The target is an HTH cro/C1-type domain-containing protein from Mycobacteriaceae.

Target sequence: MVGKEPDVGTTAQTVAANVNRLRVAQNMNYSQLSERLKAATDWSINAVGIRRIESGERRVTPDDLVALAIALKVSPAKLLMPPATERSESVEVTGVNQPVQAEELWAWLTSDQPLRAMQIGPGAFRDNTWPQWLLDEFESLVDDVRRQTVKSLGDD

Starting minibinder sequence: SFEKLAELAKEAEENIERMTFLEALELAKELLKEFRKVLEEVEGDPEARRRLTRAFGELMEKMFEVMRFGEGYEEVKEAARRLMEVVEEIR

Modelled complex:
């Protein structure tokens, strides 16, 4: 009986490549990254696990993604972002059937703009995505400005 | 202050199209802060206060429209230029 094989989509391959690149750029072998991950987080991935993640033999769970981002001193968005040298460079992401521009993908990963494929406006996207305290900060500013201008003009 | 308010308006004029929402939000907060300071400097001049307030309010409303809908970048640039002109004339 065939055991479960990982379903490694485009984004998982991007994460694998980024983990490899960032580990190598920081002059670490698999054991050293595993030790840094253990020291920096409550999560554990041994050296074999890291090697298999980088080769695509092992899936990256959400907890793996977060712990690796902490250990490599980057954001999760950085691990999910295909390397690109130009804003307009085409990149691929899981589930989108055509390439997107690198700047579009980055804006989406960082919660600023939707992907075009989502067919949603930026305001509605932010309403769905952002924490309430940030949405409240924006509306509070809108209210402050409007009260200020009414008051300043009303002194006539 | 007058100089800082004009600098912030210039930043909006030059950069609004490539600002993230968070960058625009921070700029808008700084604009309000500096506007309040300039209002104190023109406390005794009601016409200056009205002109300044109208130009500031227009810039802010256009910025809020860009932040909500992703449209109206040229209107922000025009409103920013008008605020800079009013600041220049009053100081």
């Amino acid at each position: 009986m065939v055991g479960k094989e990982p379903d490694v989509g485009t984004t998982a391959q991007t994460v694998a490549a980024n983990v490899n690149r960032l580990r190598v750029a920081q002059n670490m072998n698999y054991s050293q990254l595993s030790e840094r991950l253990k020291a920096a987080t409550d999560w554990s991935i041994n050296a074999v696990g890291i090697r298999r993640i980088e080769s695509g033999e092992r899936r990256v769970t959400p907890d793996d993604l977060v712990a690796l981002a902490i250990a490599l001193k980057v954001s999760p968005a950085k691990l999910l972002m295909p390397p690109a040298t130009e804003r307009s460079e085409s990149v691929e992401v899981t589930g989108v059937n055509q390439p997107v521009q690198a700047e579009e993908l980055w804006a989406w990963l960082t919660s600023d703009q939707p992907l075009r494929a989502m067919q949603i406006g930026p305001g509605a996207f932010r309403d769905n995505t952002w924490p309430q305290w940030l949405l409240d900060e924006f509306e509070s500013l809108v209210d402050d400005v409007r009260r200020q201008t009414v008051k300043s003009l009303g002194d006539d | 202050s007058f100089e800082k308010l004009a600098e912030l308006a210039k930043e909006a004029e030059e950069n609004i199209e490539r600002m993230t929402f968070l960058e625009a939000l921070e700029l808008a907060k700084e604009l309000l802060k500096e506007f309040r300071k300039v209002l104190e400097e023109v406390e005794g001049d009601p016409e200056a206060r009205r002109r300044l307030t109208r130009a500031f309010g227009e810039l802010m409303e256009k910025m809020f429209e860009v932040m909500r809908f992703g449209e109206g970048y040229e209107e922000v640039k025009e409103a920013a230029r008008r605020l800079m002109e009013v600041v220049e004339e009053i100081r």

All structures and binding effects described here are predicted by computer, not measured in a laboratory.

## Trial 1: R49K

Does R49K, in the binder's third helix, tend to improve or spoil binding? It is predicted to do neither, so the starting sequence remains the working design. Arginine forms a salt bridge with target D155, whereas lysine rests against target S152. That particular bridge appears dispensable.

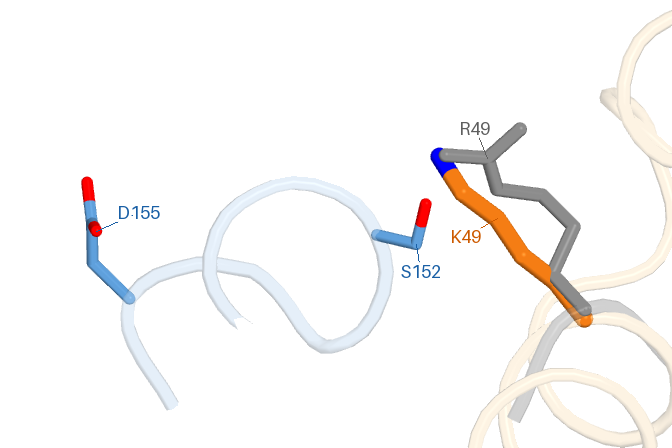
R49K is shown with target S152 and D155, with the old side chain in gray, the new one in orange and target residues in blue. Here and below, any dashes link polar atoms that lie close in one sampled model; the text counts only contacts that most of the models share.

## Trial 2: L22E

Does the L22E variant bind more or less avidly than the working design? Less avidly, by prediction, and leucine stays. Both side chains reach from the binder's second helix to target W130 and L134. Since the partners are unchanged, the likely cost is placing a charged carboxylate against a hydrophobic patch.

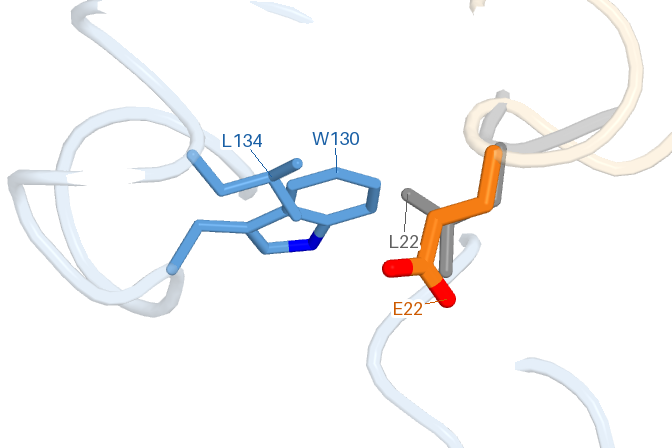
L22E is shown with target W130 and L134.

## Trial 3: A28Y, L39A and T53Q

Do A28Y, L39A and T53Q together weaken or strengthen binding? They greatly weaken predicted binding and are discarded. On binder helix 2, tyrosine 28 meets target L141, V142 and V145, where alanine only grazed L141, and alanine 39 gives up faint contact with target Q148 and S152. On helix 3, threonine 53 fits against target T149, S152 and L153; glutamine keeps only S152, adding a hydrogen bond to it.

Binder L22, F35 and R50 also lose packing. Crowding by tyrosine or a poorer fit at 53 could be responsible, but the trial cannot separate the mutations.

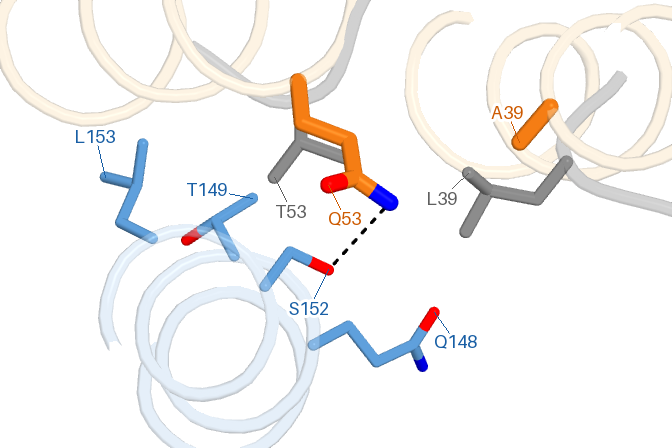
T53Q and L39A are shown with target Q148, T149, S152 and L153.

## Trial 4: L22F, L32A and R49Q

Do L22F, L32A and R49Q make the binder hold the target better? No, computed binding is worse, and none is kept. Phenylalanine 22 retains target L134 but loses W130. On binder helix 2, leucine 32 lies against target V145 and Q148, whereas alanine merely brushes L141 and V145. Glutamine 49 drops the bridge to target D155, and binder R36 loses its hydrogen bond to target Q148. That bridge seemed expendable in trial 1, making lost hydrophobic packing the likelier explanation.

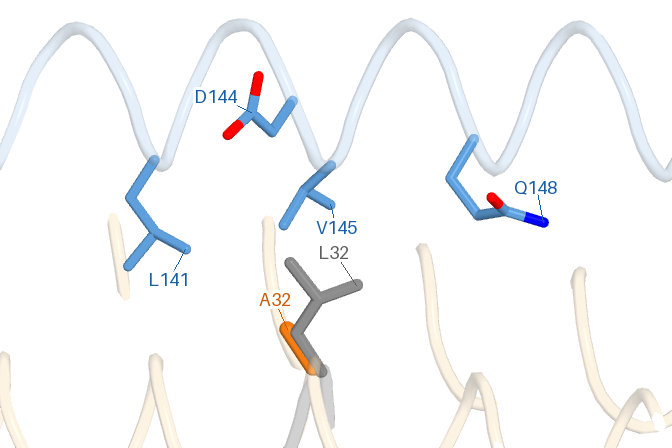
L32A is shown with target L141, D144, V145 and Q148.

## Trial 5: F21Q

Would the F21Q variant bind less well than the working design? No, it is expected to bind better, and it becomes the working design. Early in binder helix 2, phenylalanine touches target R126, W130 and F138 while its backbone hydrogen-bonds to D112. Glutamine keeps all of these except F138, and adds hydrogen bonds to target R126 and the backbones of D112 and P122.

An amide both donates and accepts hydrogen bonds, so it probably satisfies polar groups that the ring could not. The gain comes despite lost salt bridges from binder E61 and R68 to target R146 and E139, respectively.

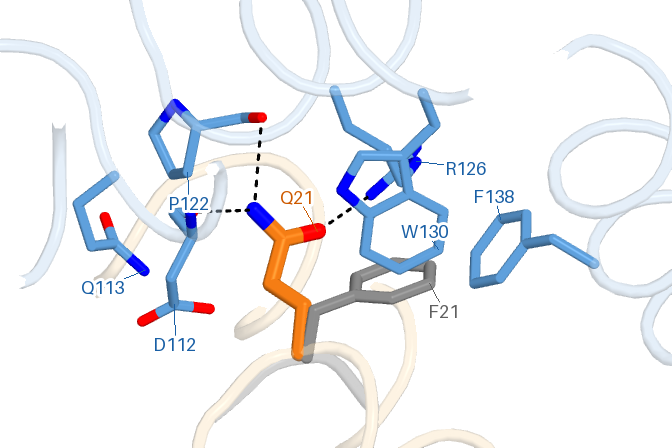
F21Q is shown with target D112, Q113, P122, R126, W130 and F138.

## Trial 6: R68F

Is complex formation favored or disfavored by R68F? Neither, in the prediction, so arginine stays. Near the end of binder helix 3, either residue makes a backbone-to-backbone hydrogen bond with target G123. The ring adds packing against G123, and binder E61 regains its bridge to target R146, with no clear benefit.

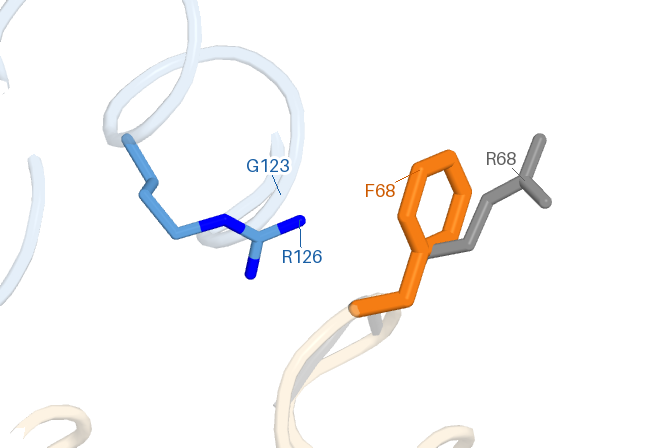
R68F is shown with target G123 and R126.

## Trial 7: Q21E

Does Q21E tend to improve or spoil binding? It tends to spoil it in the model, and glutamine is retained. Glutamate forms a salt bridge with target R126 but loses the hydrogen bonds to the backbones of target D112 and P122. Binder L25 also loses touch with target L141. Glutamate resembles glutamine in shape but cannot donate to a backbone carbonyl, which suggests that donation is worth more here than a charge pair.

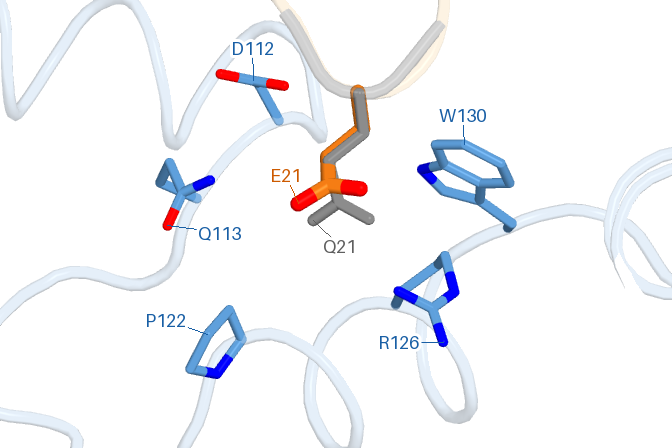
Q21E is shown with target D112, Q113, P122, R126 and W130.

## Trial 8: A28Q, R49K and R68D

Does a variant with A28Q, R49K and R68D bind more or less avidly? More avidly, as computed, and all three mutations join the working design. Glutamine 28 and lysine 49 turn glancing contacts with target L141 and S152, respectively, into packing. Aspartate 68 keeps the backbone bond to target G123 and adds a salt bridge with R126. Binder M67 gains a backbone bond to target G123 and binder E61 bridges to target R146, although binder K29 and F64 lose contact with target L141.

An acid facing target R126 is a plausible source of the gain, since R49K alone and removing the charge at 68 were each neutral earlier. Still, no trial isolates R68D or A28Q.

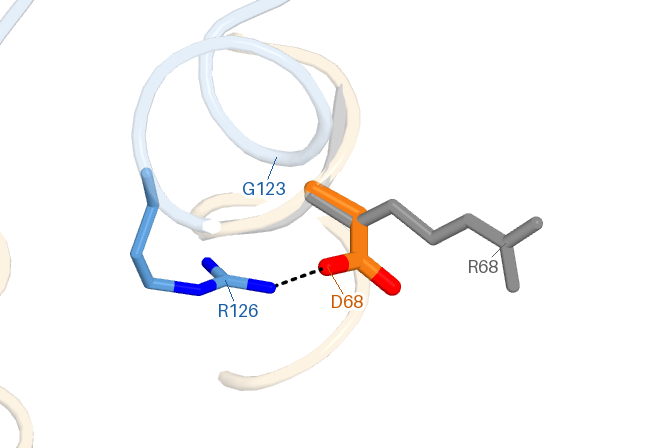
R68D is shown with target G123 and R126.

## Trial 9: P46K, K49Y and F64T

Do P46K, K49Y and F64T, all in binder helix 3, weaken or strengthen binding? Predicted binding weakens sharply, and the set is dropped. Position 46 has no lasting target contact either way, and tyrosine 49 swaps packing against target S152 for a hydrogen bond to its backbone. Phenylalanine 64 covers target F138, V142 and V145, while threonine holds none of them.

The binder shifts, bringing its R18 near the like-charged target R87 and separating its L22 and Q28 from target L134 and L141. Losing the large ring is the likeliest cause, though it is not tested alone.

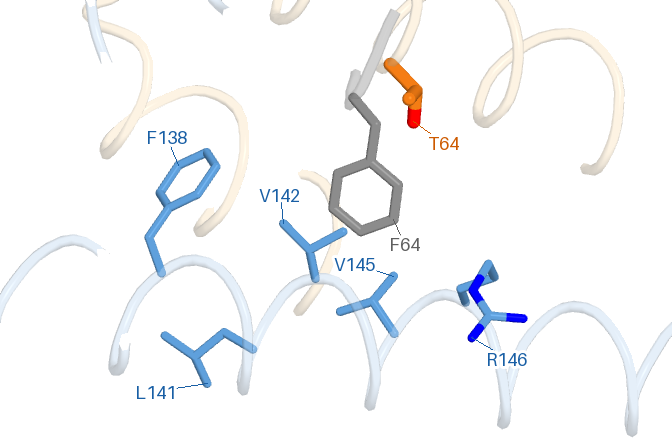
F64T is shown with target F138, L141, V142, V145 and R146.

## Trial 10: E71T

Does E71T make the binder grip better? No, modelled binding stays about the same, and the mutation is not adopted. Neither residue at this binder loop position makes steady contact with the target, which probably explains why removing the charge matters little.

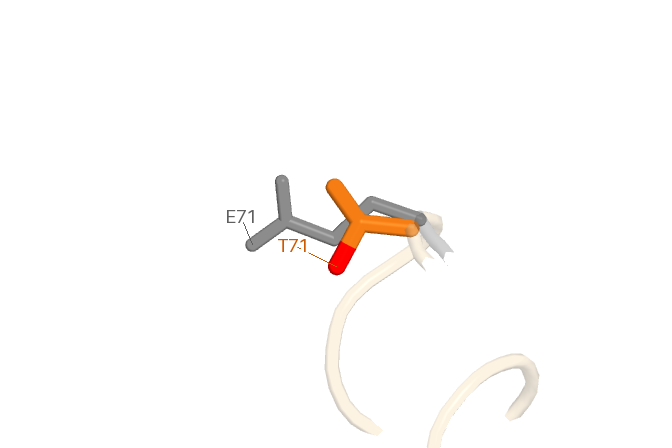
E71T is shown with no target residue near enough to draw.

## Trial 11: R36I

Would the R36I variant bind less well? No, it is predicted to bind about as well, leaving the working design unchanged. Arginine on binder helix 2 hydrogen-bonds to target Q148, and isoleucine leans against the same residue. Either the bond contributes little or the packing makes up for it.

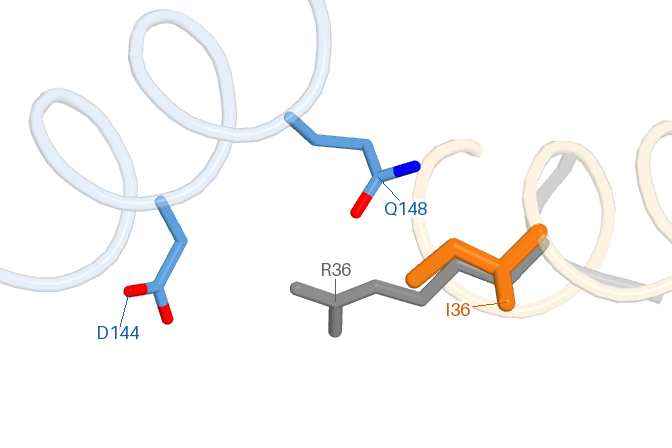
R36I is shown with target D144 and Q148.

## Trial 12: R50I

Does R50I favor or disfavor the complex? Computed complex formation is essentially unaffected, so arginine remains. On binder helix 3, isoleucine preserves contact with target L153 but loses the salt bridge to D156. A bridge at the very end of the target chain may be too exposed and mobile to add much.

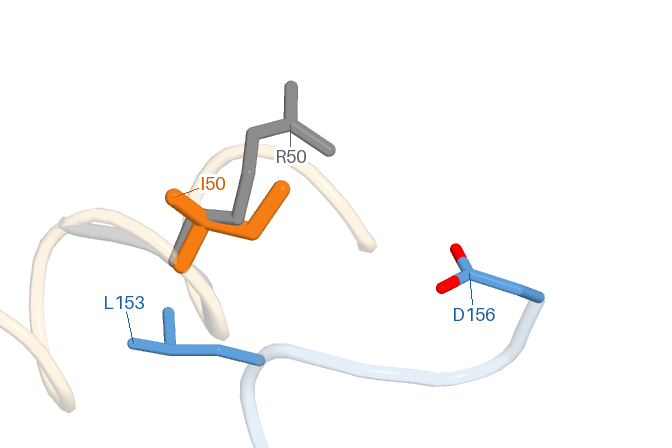
R50I is shown with target L153 and D156.

## Trial 13: F69Y

Is F69Y likely to improve or spoil binding? The prediction suggests neither, and phenylalanine stays. At the end of binder helix 3, both rings only skim target P122, and the added hydroxyl finds no partner on the target.

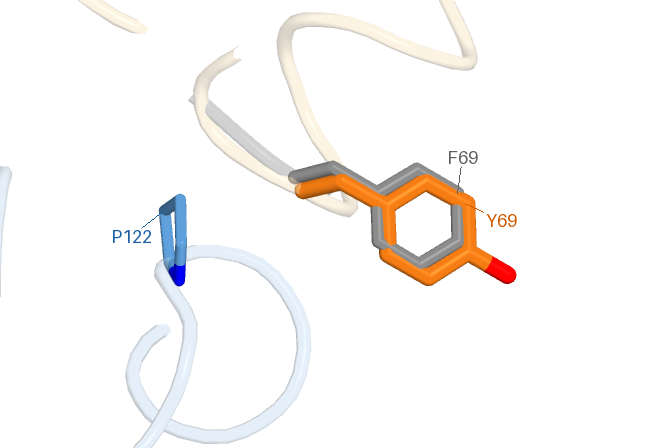
F69Y is shown with target P122.

## Trial 14: F69L

Does the F69L variant bind more or less avidly? About equally, in the model, so it is not carried forward. Leucine also just grazes target P122. Extra packing of binder K29 against target E137 and L141, and of binder L39 against target S152, brings no clear gain. Position 69 does not seem to need a ring.

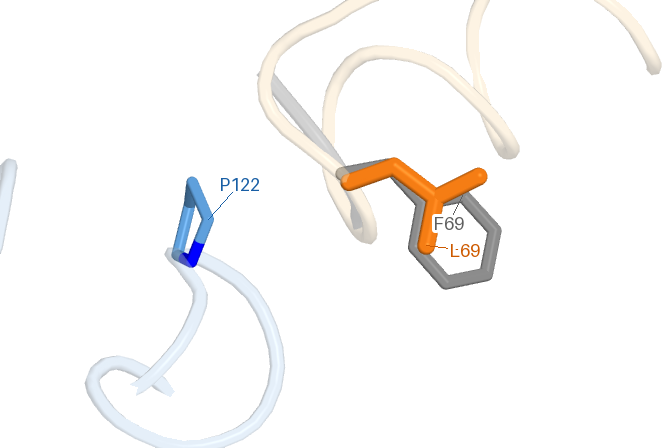
F69L is shown with target P122.

## Trial 15: K29E

Does K29E weaken or strengthen binding? It weakens predicted binding, and lysine is kept. Lysine on binder helix 2 pairs with target E137, whereas glutamate makes only faint contact with target L141 and V145. The binder shifts, again losing packing at its L22 and Q28 and bringing its R18 near target R87. Repulsion is a reasonable explanation, because binder E26 already lies near target E137 in the working design.

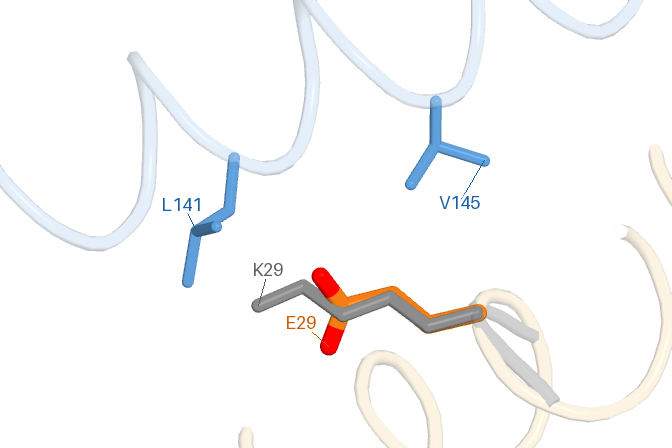
K29E is shown with target L141 and V145, with the old binder laid onto the new pose.

## Trial 16: L25I, L32M and R50Q

Do L25I, L32M and R50Q make binding better? No, it is expected to stay about level, and the working design stands. On binder helix 2, isoleucine 25 keeps target F138 and L141 and adds W130, while methionine 32 keeps target V145 and Q148 and adds D144. Glutamine 50 loses the bridge to target D156 and most contact with L153. The hydrophobic replacements appear tolerated, though opposing effects could cancel.

Binder K29 also loses its bridge to target E137. This hints that K29E suffers more from the added acid than from the missing bridge.

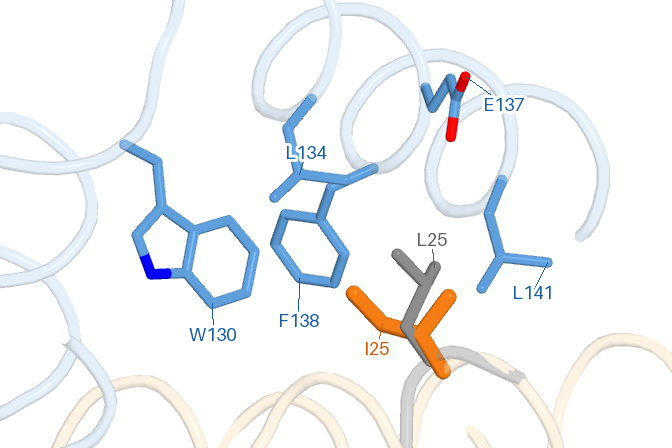
L25I is shown with target W130, L134, E137, F138 and L141.

## What this target wants

The best design is the one from trial 8, carrying F21Q, A28Q, R49K and R68D. It is predicted to bind far better than the starting design, and its interface is modelled with confidence.

Final sequence: SFEKLAELAKEAEENIERMTQLEALELQKELLKEFRKVLEEVEGDPEAKRRLTRAFGELMEKMFEVMDFGEGYEEVKEAARRLMEVVEEIR

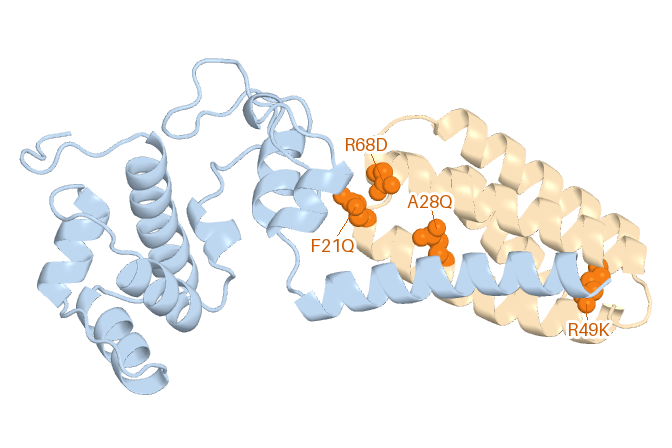
The final complex has the target in pale blue, the binder in pale orange and the side chains changed from the start as orange spheres.

The predictions favor a hydrophobic binder face along the target helix: L22 against target L134, L25 against F138 and L141, L32 against V145, and F64 against F138, V142 and V145. Compact binder T53 fits among target T149, S152 and L153. Of these binder positions, only 22 is tested alone.

Beside that face, they favor glutamine at binder position 21, bonding to target D112, P122 and R126. They also prefer lysine to glutamate at 29, opposite target E137, and favor aspartate at 68, facing target R126, when it accompanies binder Q28 and K49. Binder positions 36, 49, 50, 69 and 71 tolerate the single mutations tried.

The predictions argue against acids at binder positions 21, 22 and 29. Less certainly, because the mutations come in groups, they argue against shrinking 32 or 64, enlarging 53, or placing tyrosine at 28.